The target is CRISPR-associated endoribonuclease Cas2, from bacteria.

Target sequence: MKATHYLVSYDIADDKRLRKVARIMEDFGERVLYSVFECHLTPVQLEALRRSVEPILDPLEDSVRYYPICERCEKHIEHLGRDKKFLRRKEFEIL

Starting minibinder sequence: QDERRRRNFRLASPVLGEALKDNEPLSREVRDEMSELMREWTEDEVRRFLRLALQYAGTNPLGAEMARRARAELERARRQ

The two are predicted to dock like this:
């Protein structure tokens, strides 16, 4: 089954819950910002991630967002303003 | 290779079990991927998955469906 590129962003009020979620996220993807991960997930992997993370959250104080990035959208990324792990940024060495 | 297969089984099995326990559906995409993953699993792993689904098959349509898919995989593997 084909994996989809996801950006997963979370905002968690409590340090203990934050650490738990971050630890889980490291099993599914790569950290790109303090509370933002890039993941390549199949449907089963996404479901597993959701079931691992969402029970930890406090629905009144916490949030998580899963942003799917389609293949067509990936092809049209300009290679500017993204983190340095994108190979397209490295090839765009204007400086 | 064996590590990737074991990881896929260890991710899929709890996903099915939790959905069955909570009487929740799984999306078509998730169910179809589980069928694809079964082709990579050992016979023992497919039988474990079947037993999990059968625990709920009498009362949960998801359990009945996934049991049918696991049996189909065991039958397909026998023909090879």
């Amino acid at each position: 089954m084909k994996a989809t590129h996801y950006l997963v962003s979370y905002d968690i009020a409590d340090d203990k819950r934050l650490r738990k979620v971050a630890r889980i996220m490291e099993d599914f993807g790569e950290r790109v910002l303090y509370s933002v991960f890039e993941c390549h997930l199949t449907p089963v992997q996404l479901e597993a991630l959701r079931r691992s993370v969402e029970p930890i959250l406090d629905p009144l104080e916490d949030s998580v967002r899963y942003y799917p990035i389609c293949e067509r959208c990936e092809k049209h990324i300009e290679h500017l303003g993204r983190d340095k792990k994108f190979l397209r940024r490295k090839e765009f060495e204007i400086l | 290779q064996d590590e990737r297969r074991r990881r896929n089984f260890r991710l899929a099995s709890p996903v099915l079990g939790e959905a069955l326990k909570d009487n929740e559906p799984l999306s078509r995409e998730v169910r179809d991927e589980m069928s694809e993953l079964m082709r990579e699993w050992t016979e023992d792993e497919v039988r474990r998955f079947l037993r999990l689904a059968l625990q709920y098959a009498g009362t949960n349509p998801l359990g009945a469906e996934m049991a049918r898919r696991a049996r189909a995989e065991l039958e397909r593997a026998r023909r090879q």

All structures here are computed, and every statement about binding is a prediction from a modeled interface rather than a measurement.

Step 1 looks at L11M/V15A. In the binder's first helix, Leu11 grazes target Gln45 and Ala48, while Val15 packs against target Glu47 and Ala48. Predicted call: binding is much weaker than for the parent, the starting design, which stays. The variant has no reliable pose. Alanine may leave a gap where valine fits, but methionine could also be responsible.

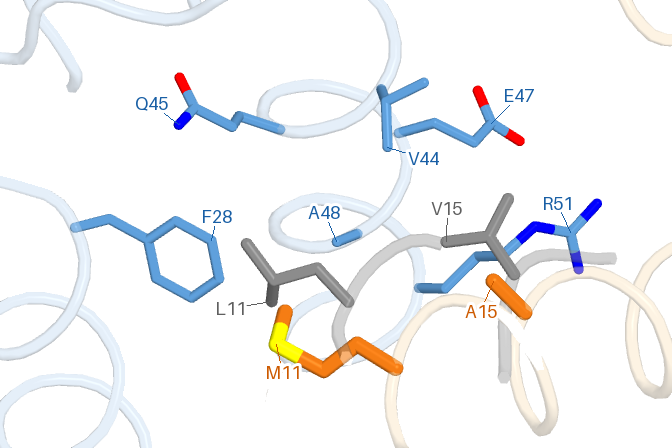
L11M/V15A overlaid on the parent's pose near target Phe28, Gln45, Glu47 and Ala48, with old side chains gray, new ones orange and target residues blue. Each close-up shows one of several predicted models, with close polar atoms joined by dashes; the text goes by what most predictions agree on, which may be fewer bonds.

Step 2 is V15A/D22Y, at binder Val15, which rests on target Glu47 and Ala48, and binder Asp22, which brushes target Arg51. Modeling suggests that the binder loses much of its affinity, and the pair is dropped. No convincing complex forms. V15A is common to both losses, which casts suspicion on it without isolating it.

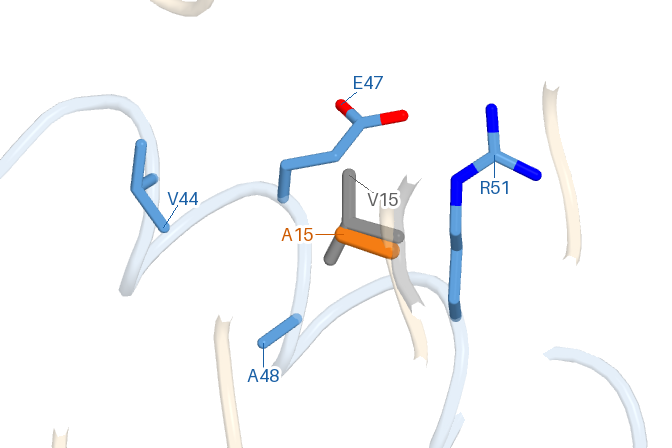
V15A near target Val44, Glu47, Ala48 and Arg51.

Step 3, E18D, shortens a first-helix glutamate that only skims target Arg51. It likely leaves complex formation about the same, so the parent stays. Asp18 now packs against Arg51, and binder Asp22 gains a salt bridge to that arginine. These added contacts bring no clear predicted benefit.

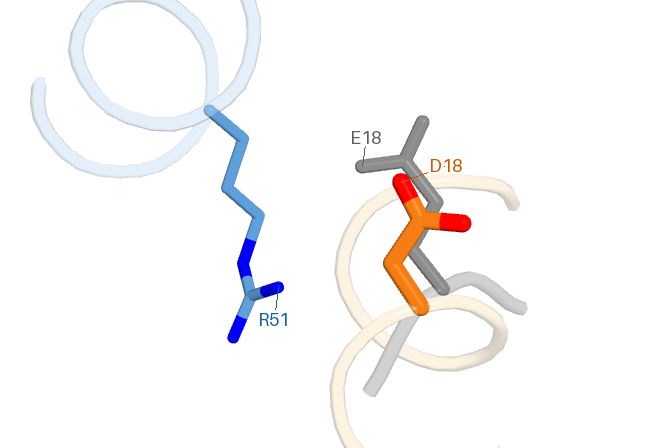
E18D beside target Arg51.

Step 4 is A12I/E29V. Binder Ala12, in the first helix, lightly touches target Val44, and binder Glu29, in the second, packs on target Pro43. The variant shows a large predicted affinity loss and is discarded. Its placement is uncertain. Isoleucine may crowd a spot sized for alanine, or valine may suit the helix less well than glutamate.

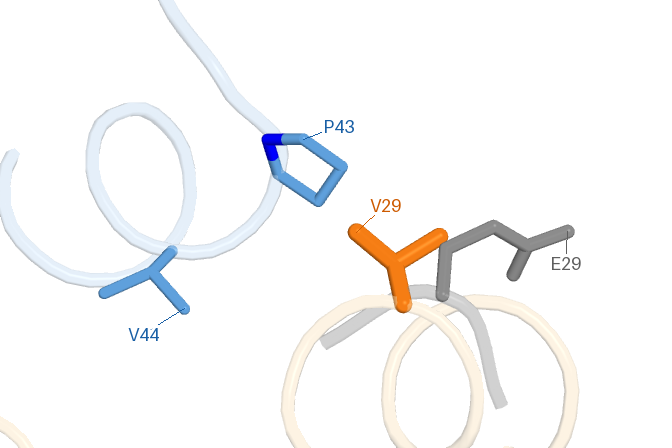
E29V overlaid on the parent's pose near target Pro43 and Val44.

Step 5, M34K, replaces a second-helix methionine in slight contact with target Val44. Predicted affinity falls sharply relative to the parent, which is kept. The model finds no dependable pose. So light a contact hardly explains this, though a charge may be costly beside the nonpolar valine or may disturb the binder's own packing.

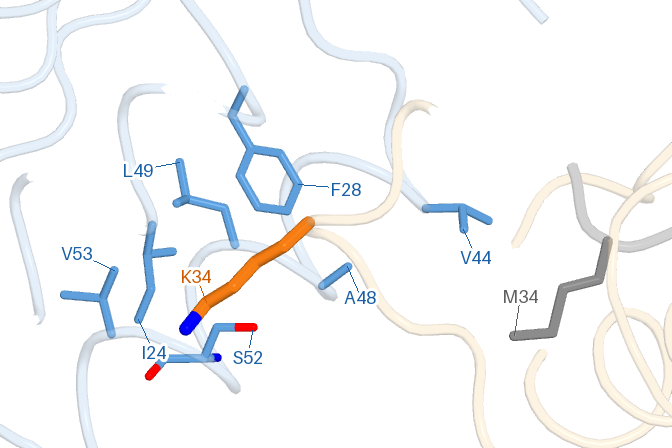
M34K overlaid on the parent's pose near target Phe28, Val44, Ala48 and Leu49.

Step 6 looks at E33S. Binder Glu33, in the second helix, packs against target Met1, Thr42 and Val44, and hydrogen bonds to Thr42 and the Val44 backbone. Predicted call: binding is greatly reduced, so glutamate stays. No pose is well supported. Serine can form hydrogen bonds, but is probably too short to reach these partners.

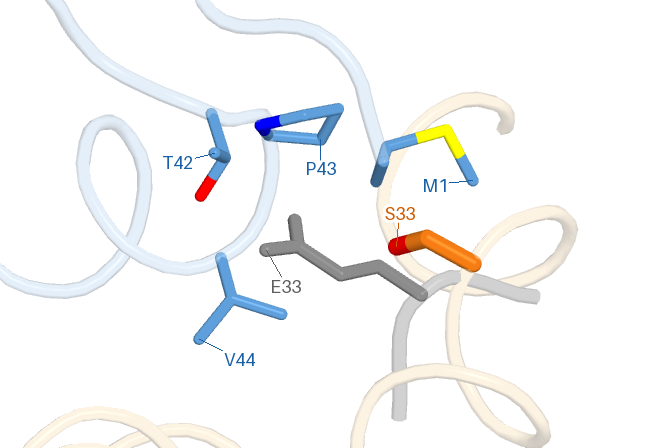
E33S overlaid on the parent's pose near target Met1, Thr42, Pro43 and Val44.

Step 7 is L26R, in the loop between the binder's first two helices, where leucine lies against target Glu47. Modeling suggests a steep loss of affinity, and the change is not kept. The variant has no settled position on the target. Arginine could in principle pair with Glu47, but leucine's nonpolar packing seems to matter more, and target Arg51 is close enough that it might repel.

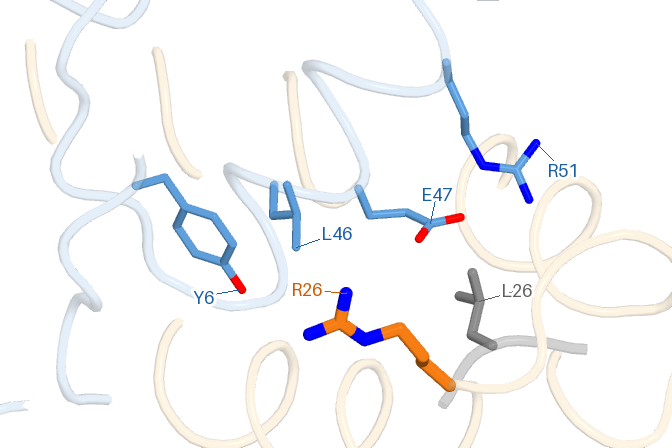
L26R overlaid on the parent's pose near target Leu46, Glu47 and Arg51.

Step 8, L11Y/A19Y, alters two first-helix residues at the edge of contact, Leu11 with target Gln45 and Ala48, and Ala19 with target Arg51. The pair likely disfavors complex formation strongly and is dropped. With no trustworthy pose, crowding by one or both aromatic rings is only a guess.

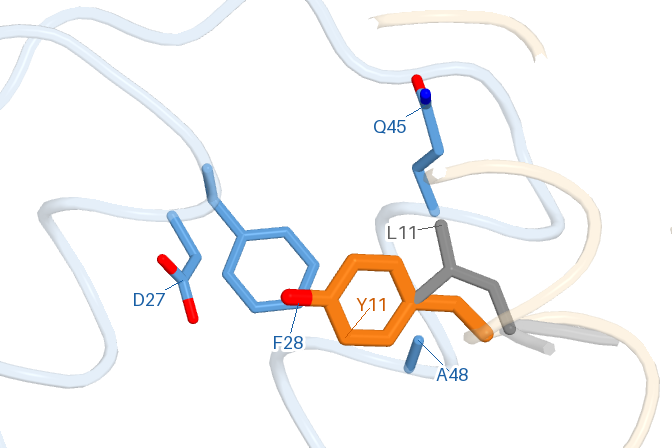
L11Y near target Asp27, Phe28, Gln45 and Ala48.

Step 9 is R7V. Binder Arg7, early in the first helix, hydrogen bonds to the backbone of target Asp27. The result is a predicted affinity loss, clear but milder than the earlier ones, and arginine stays. The pose becomes uncertain. Valine's short, nonpolar side chain cannot donate that bond, which probably helps secure this end of the helix.

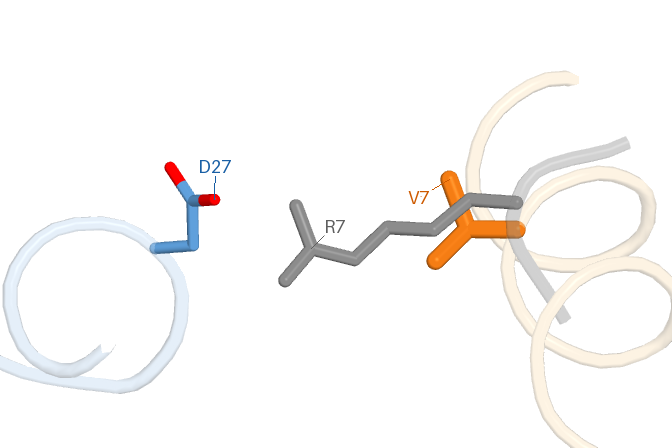
R7V near target Asp27.

Step 10, E33L, replaces the binder glutamate that packs on target Met1, Thr42 and Val44 and hydrogen bonds to the latter two. Modeled affinity is far below the parent's, so the change is rejected. No reliable complex emerges. Leucine keeps much of the bulk but has no polar tip, suggesting that packing alone is insufficient here.

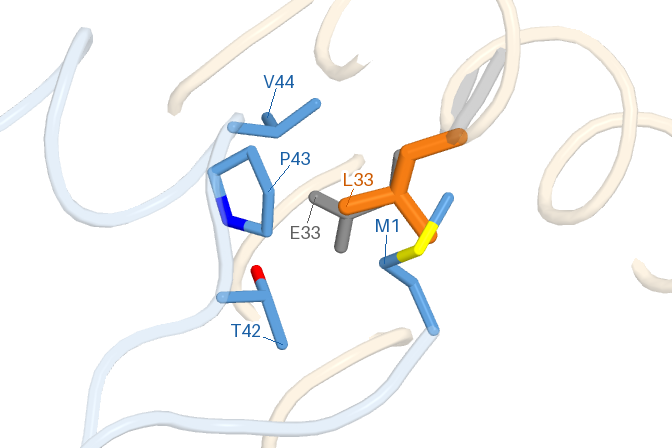
E33L overlaid on the parent's pose near target Met1, Thr42, Pro43 and Val44.

Step 11 looks at D22K, a charge reversal at the end of the binder's first helix, where aspartate just reaches target Arg51. Predicted call: binding is greatly enhanced, and the variant becomes the parent. Lys22 makes no lasting contact with the target, so its contacts do not explain the gain. It may ease repulsion among binder Glu18, Asp22 and Glu24, or suit the helix end better.

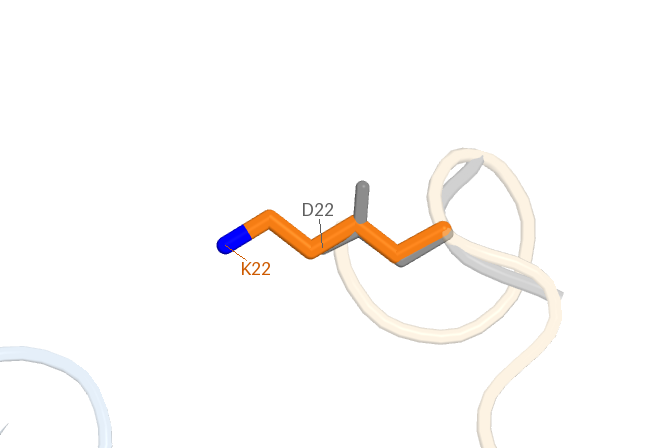
D22K with the old binder overlaid on the new pose, and no target residue near enough to draw.

Step 12 is A19Q/E36L. Binder Ala19 grazes target Arg51, and binder Glu36, in the second helix, packs on target Met1. Modeling suggests that much of the affinity is lost, and the D22K parent stays. The variant cannot be placed with confidence. Glutamine may be too large at 19, or the chain end at Met1 may prefer an acidic neighbor.

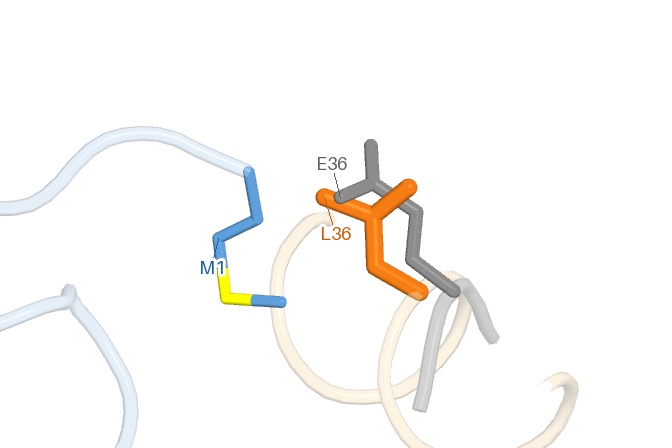
E36L overlaid on the parent's pose near target Met1.

Step 13 returns to E18D, now with Lys22 present and binder Glu18 forming a salt bridge with target Arg51. The change likely favors complex formation, and it joins D22K in the parent. Asp18 keeps the salt bridge and also packs against Arg51, perhaps holding it more snugly. The same change was neutral in step 3, so its value appears to depend on position 22.

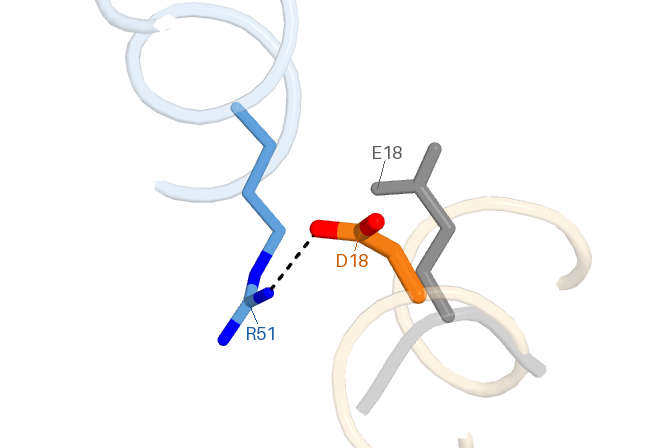
E18D beside target Arg51.

Step 14, E40D, shortens a second-helix glutamate with no persistent target contact. Predicted affinity is about level with the parent's, and the change is not carried forward. Asp40 also stays clear of the target, and swapping one acid for another there probably alters little.

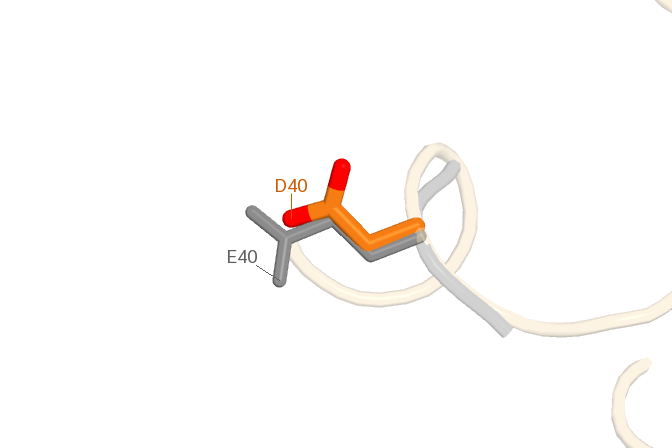
E40D, with no target residue near enough to draw.

Step 15 is E24R/E29Q. Binder Glu24, in the loop, forms a salt bridge with target Arg51, and binder Glu29 packs on target Pro43. Predicted affinity decreases greatly relative to the parent, which stays. Arg24 bridges to target Glu47 instead, but sits near the like-charged target Arg50. Gln29 still packs on Pro43, and binder Lys22 no longer lies close to Arg51, as it does in the parent. Losing the Glu24 bridge is the likelier cause, though neither change is tested alone.

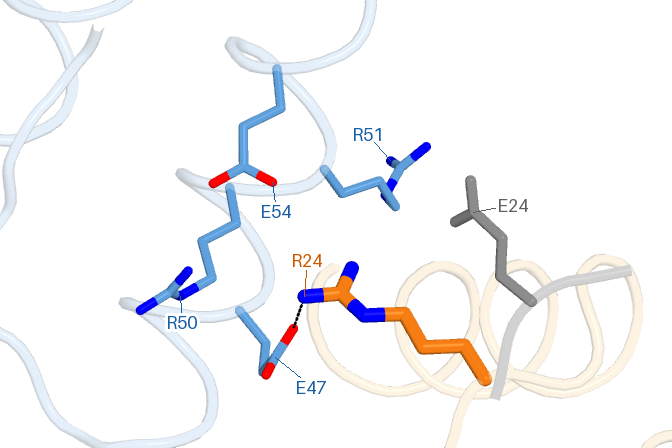
E24R near target Glu47, Arg50, Arg51 and Glu54.

Step 16 looks at P14G/L54E, in the binder's first and third helices, where neither old residue holds a contact with the target. Predicted call: binding is enhanced, and both changes enter the parent. Gly14 and Glu54 make no steady target contact either. An indirect effect is plausible, such as the first helix settling differently without proline, but neither change can be credited individually.

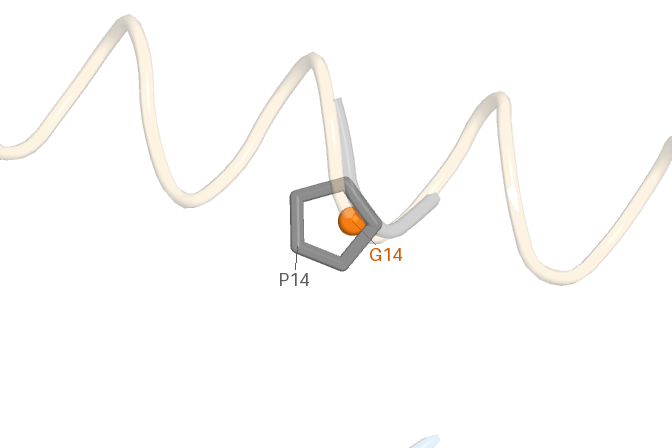
P14G, with no target residue near enough to draw.

Step 17 is R7Y/L26E. Binder Arg7 hydrogen bonds to the target's Asp27 backbone, and binder Leu26 packs against target Glu47. Modeling suggests a large loss of affinity, so the pair is dropped. Tyr7 makes no lasting contact, and binder Leu11 loses the packing on target Phe28 that it has in the parent. Glu26 gains a salt bridge to target Arg51 and still packs on Glu47, but now sets acid against acid. Both changes may contribute, since each position also suffers when changed alone.

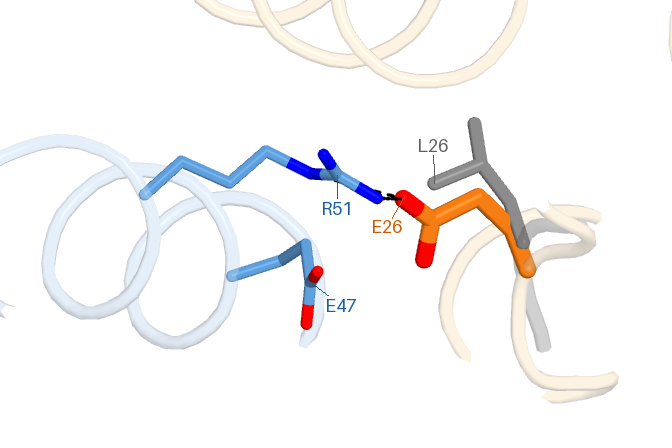
L26E near target Glu47 and Arg51.

Step 18, R7A/V15D, replaces the binder arginine bonded to the target's Asp27 backbone and the binder valine packed on target Glu47 and Ala48. It likely disfavors complex formation heavily, and the parent stays. No credible pose is found. Alanine cannot make the hydrogen bond, and aspartate would put a negative charge against Glu47, so either could be responsible.

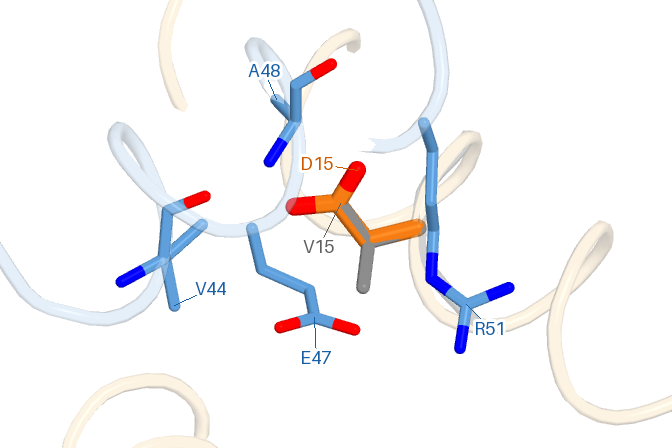
V15D overlaid on the parent's pose near target Val44, Glu47, Ala48 and Arg51.

Step 19 is E33K, at the binder glutamate nestled against target Met1, Thr42 and Val44 and hydrogen bonded to the last two. The variant gives a large predicted affinity loss and is not kept. It has no dependable pose. Lysine has length but cannot accept hydrogen bonds as a carboxylate does. With the serine and leucine results, this suggests that the site needs both reach and an acceptor.

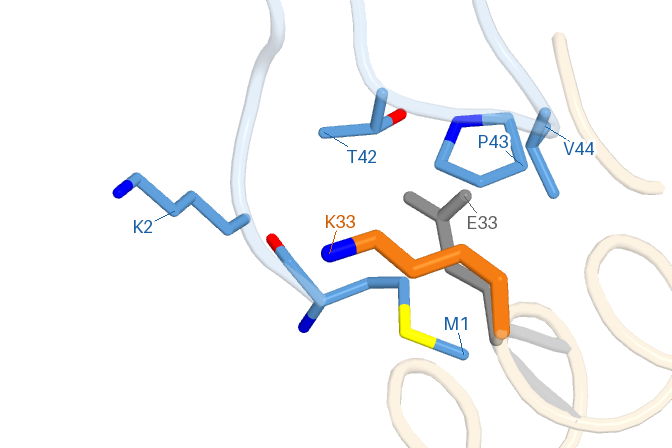
E33K overlaid on the parent's pose near target Met1, Lys2, Thr42 and Val44.

The best design is the parent from step 16, carrying P14G/E18D/D22K/L54E. It is predicted to bind far better than the starting design, with a confidently modeled interface.

Final sequence: QDERRRRNFRLASGVLGDALKKNEPLSREVRDEMSELMREWTEDEVRRFLRLAEQYAGTNPLGAEMARRARAELERARRQ

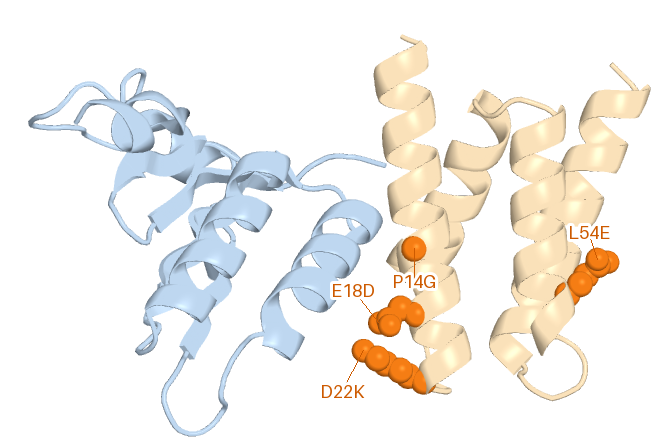
The final complex, with the target pale blue, the binder pale orange and side chains that differ from the start shown as orange spheres.

The predictions favor a binder that covers the target's Pro43 to Arg51 helix with modestly sized nonpolar side chains and secures the edges with polar ones. Binder Leu11 packs on target Phe28 and Ala48, Val15 on Glu47 and Ala48, Leu26 on Glu47, and Glu29 and Val30 on Pro43. The clearest requirement is binder Glu33, whose carboxylate hydrogen bonds to target Thr42 and the Val44 backbone. Binder Arg7 supplies a long donor for the target's Asp27 backbone, and binder Glu36 packs on target Met1 and bonds to its backbone.

Around target Arg51, the models prefer acids at binder positions 18 and 24, with lysine at 22 despite its like charge nearby. They disfavor replacing Glu33, shortening Arg7 to valine, and putting a positive charge at 26 or 34. Shrinking or charging Val15, adding bulk at 11, 12 or 19, and reversing the charge at 24 also look unfavorable, though that evidence comes only from paired changes.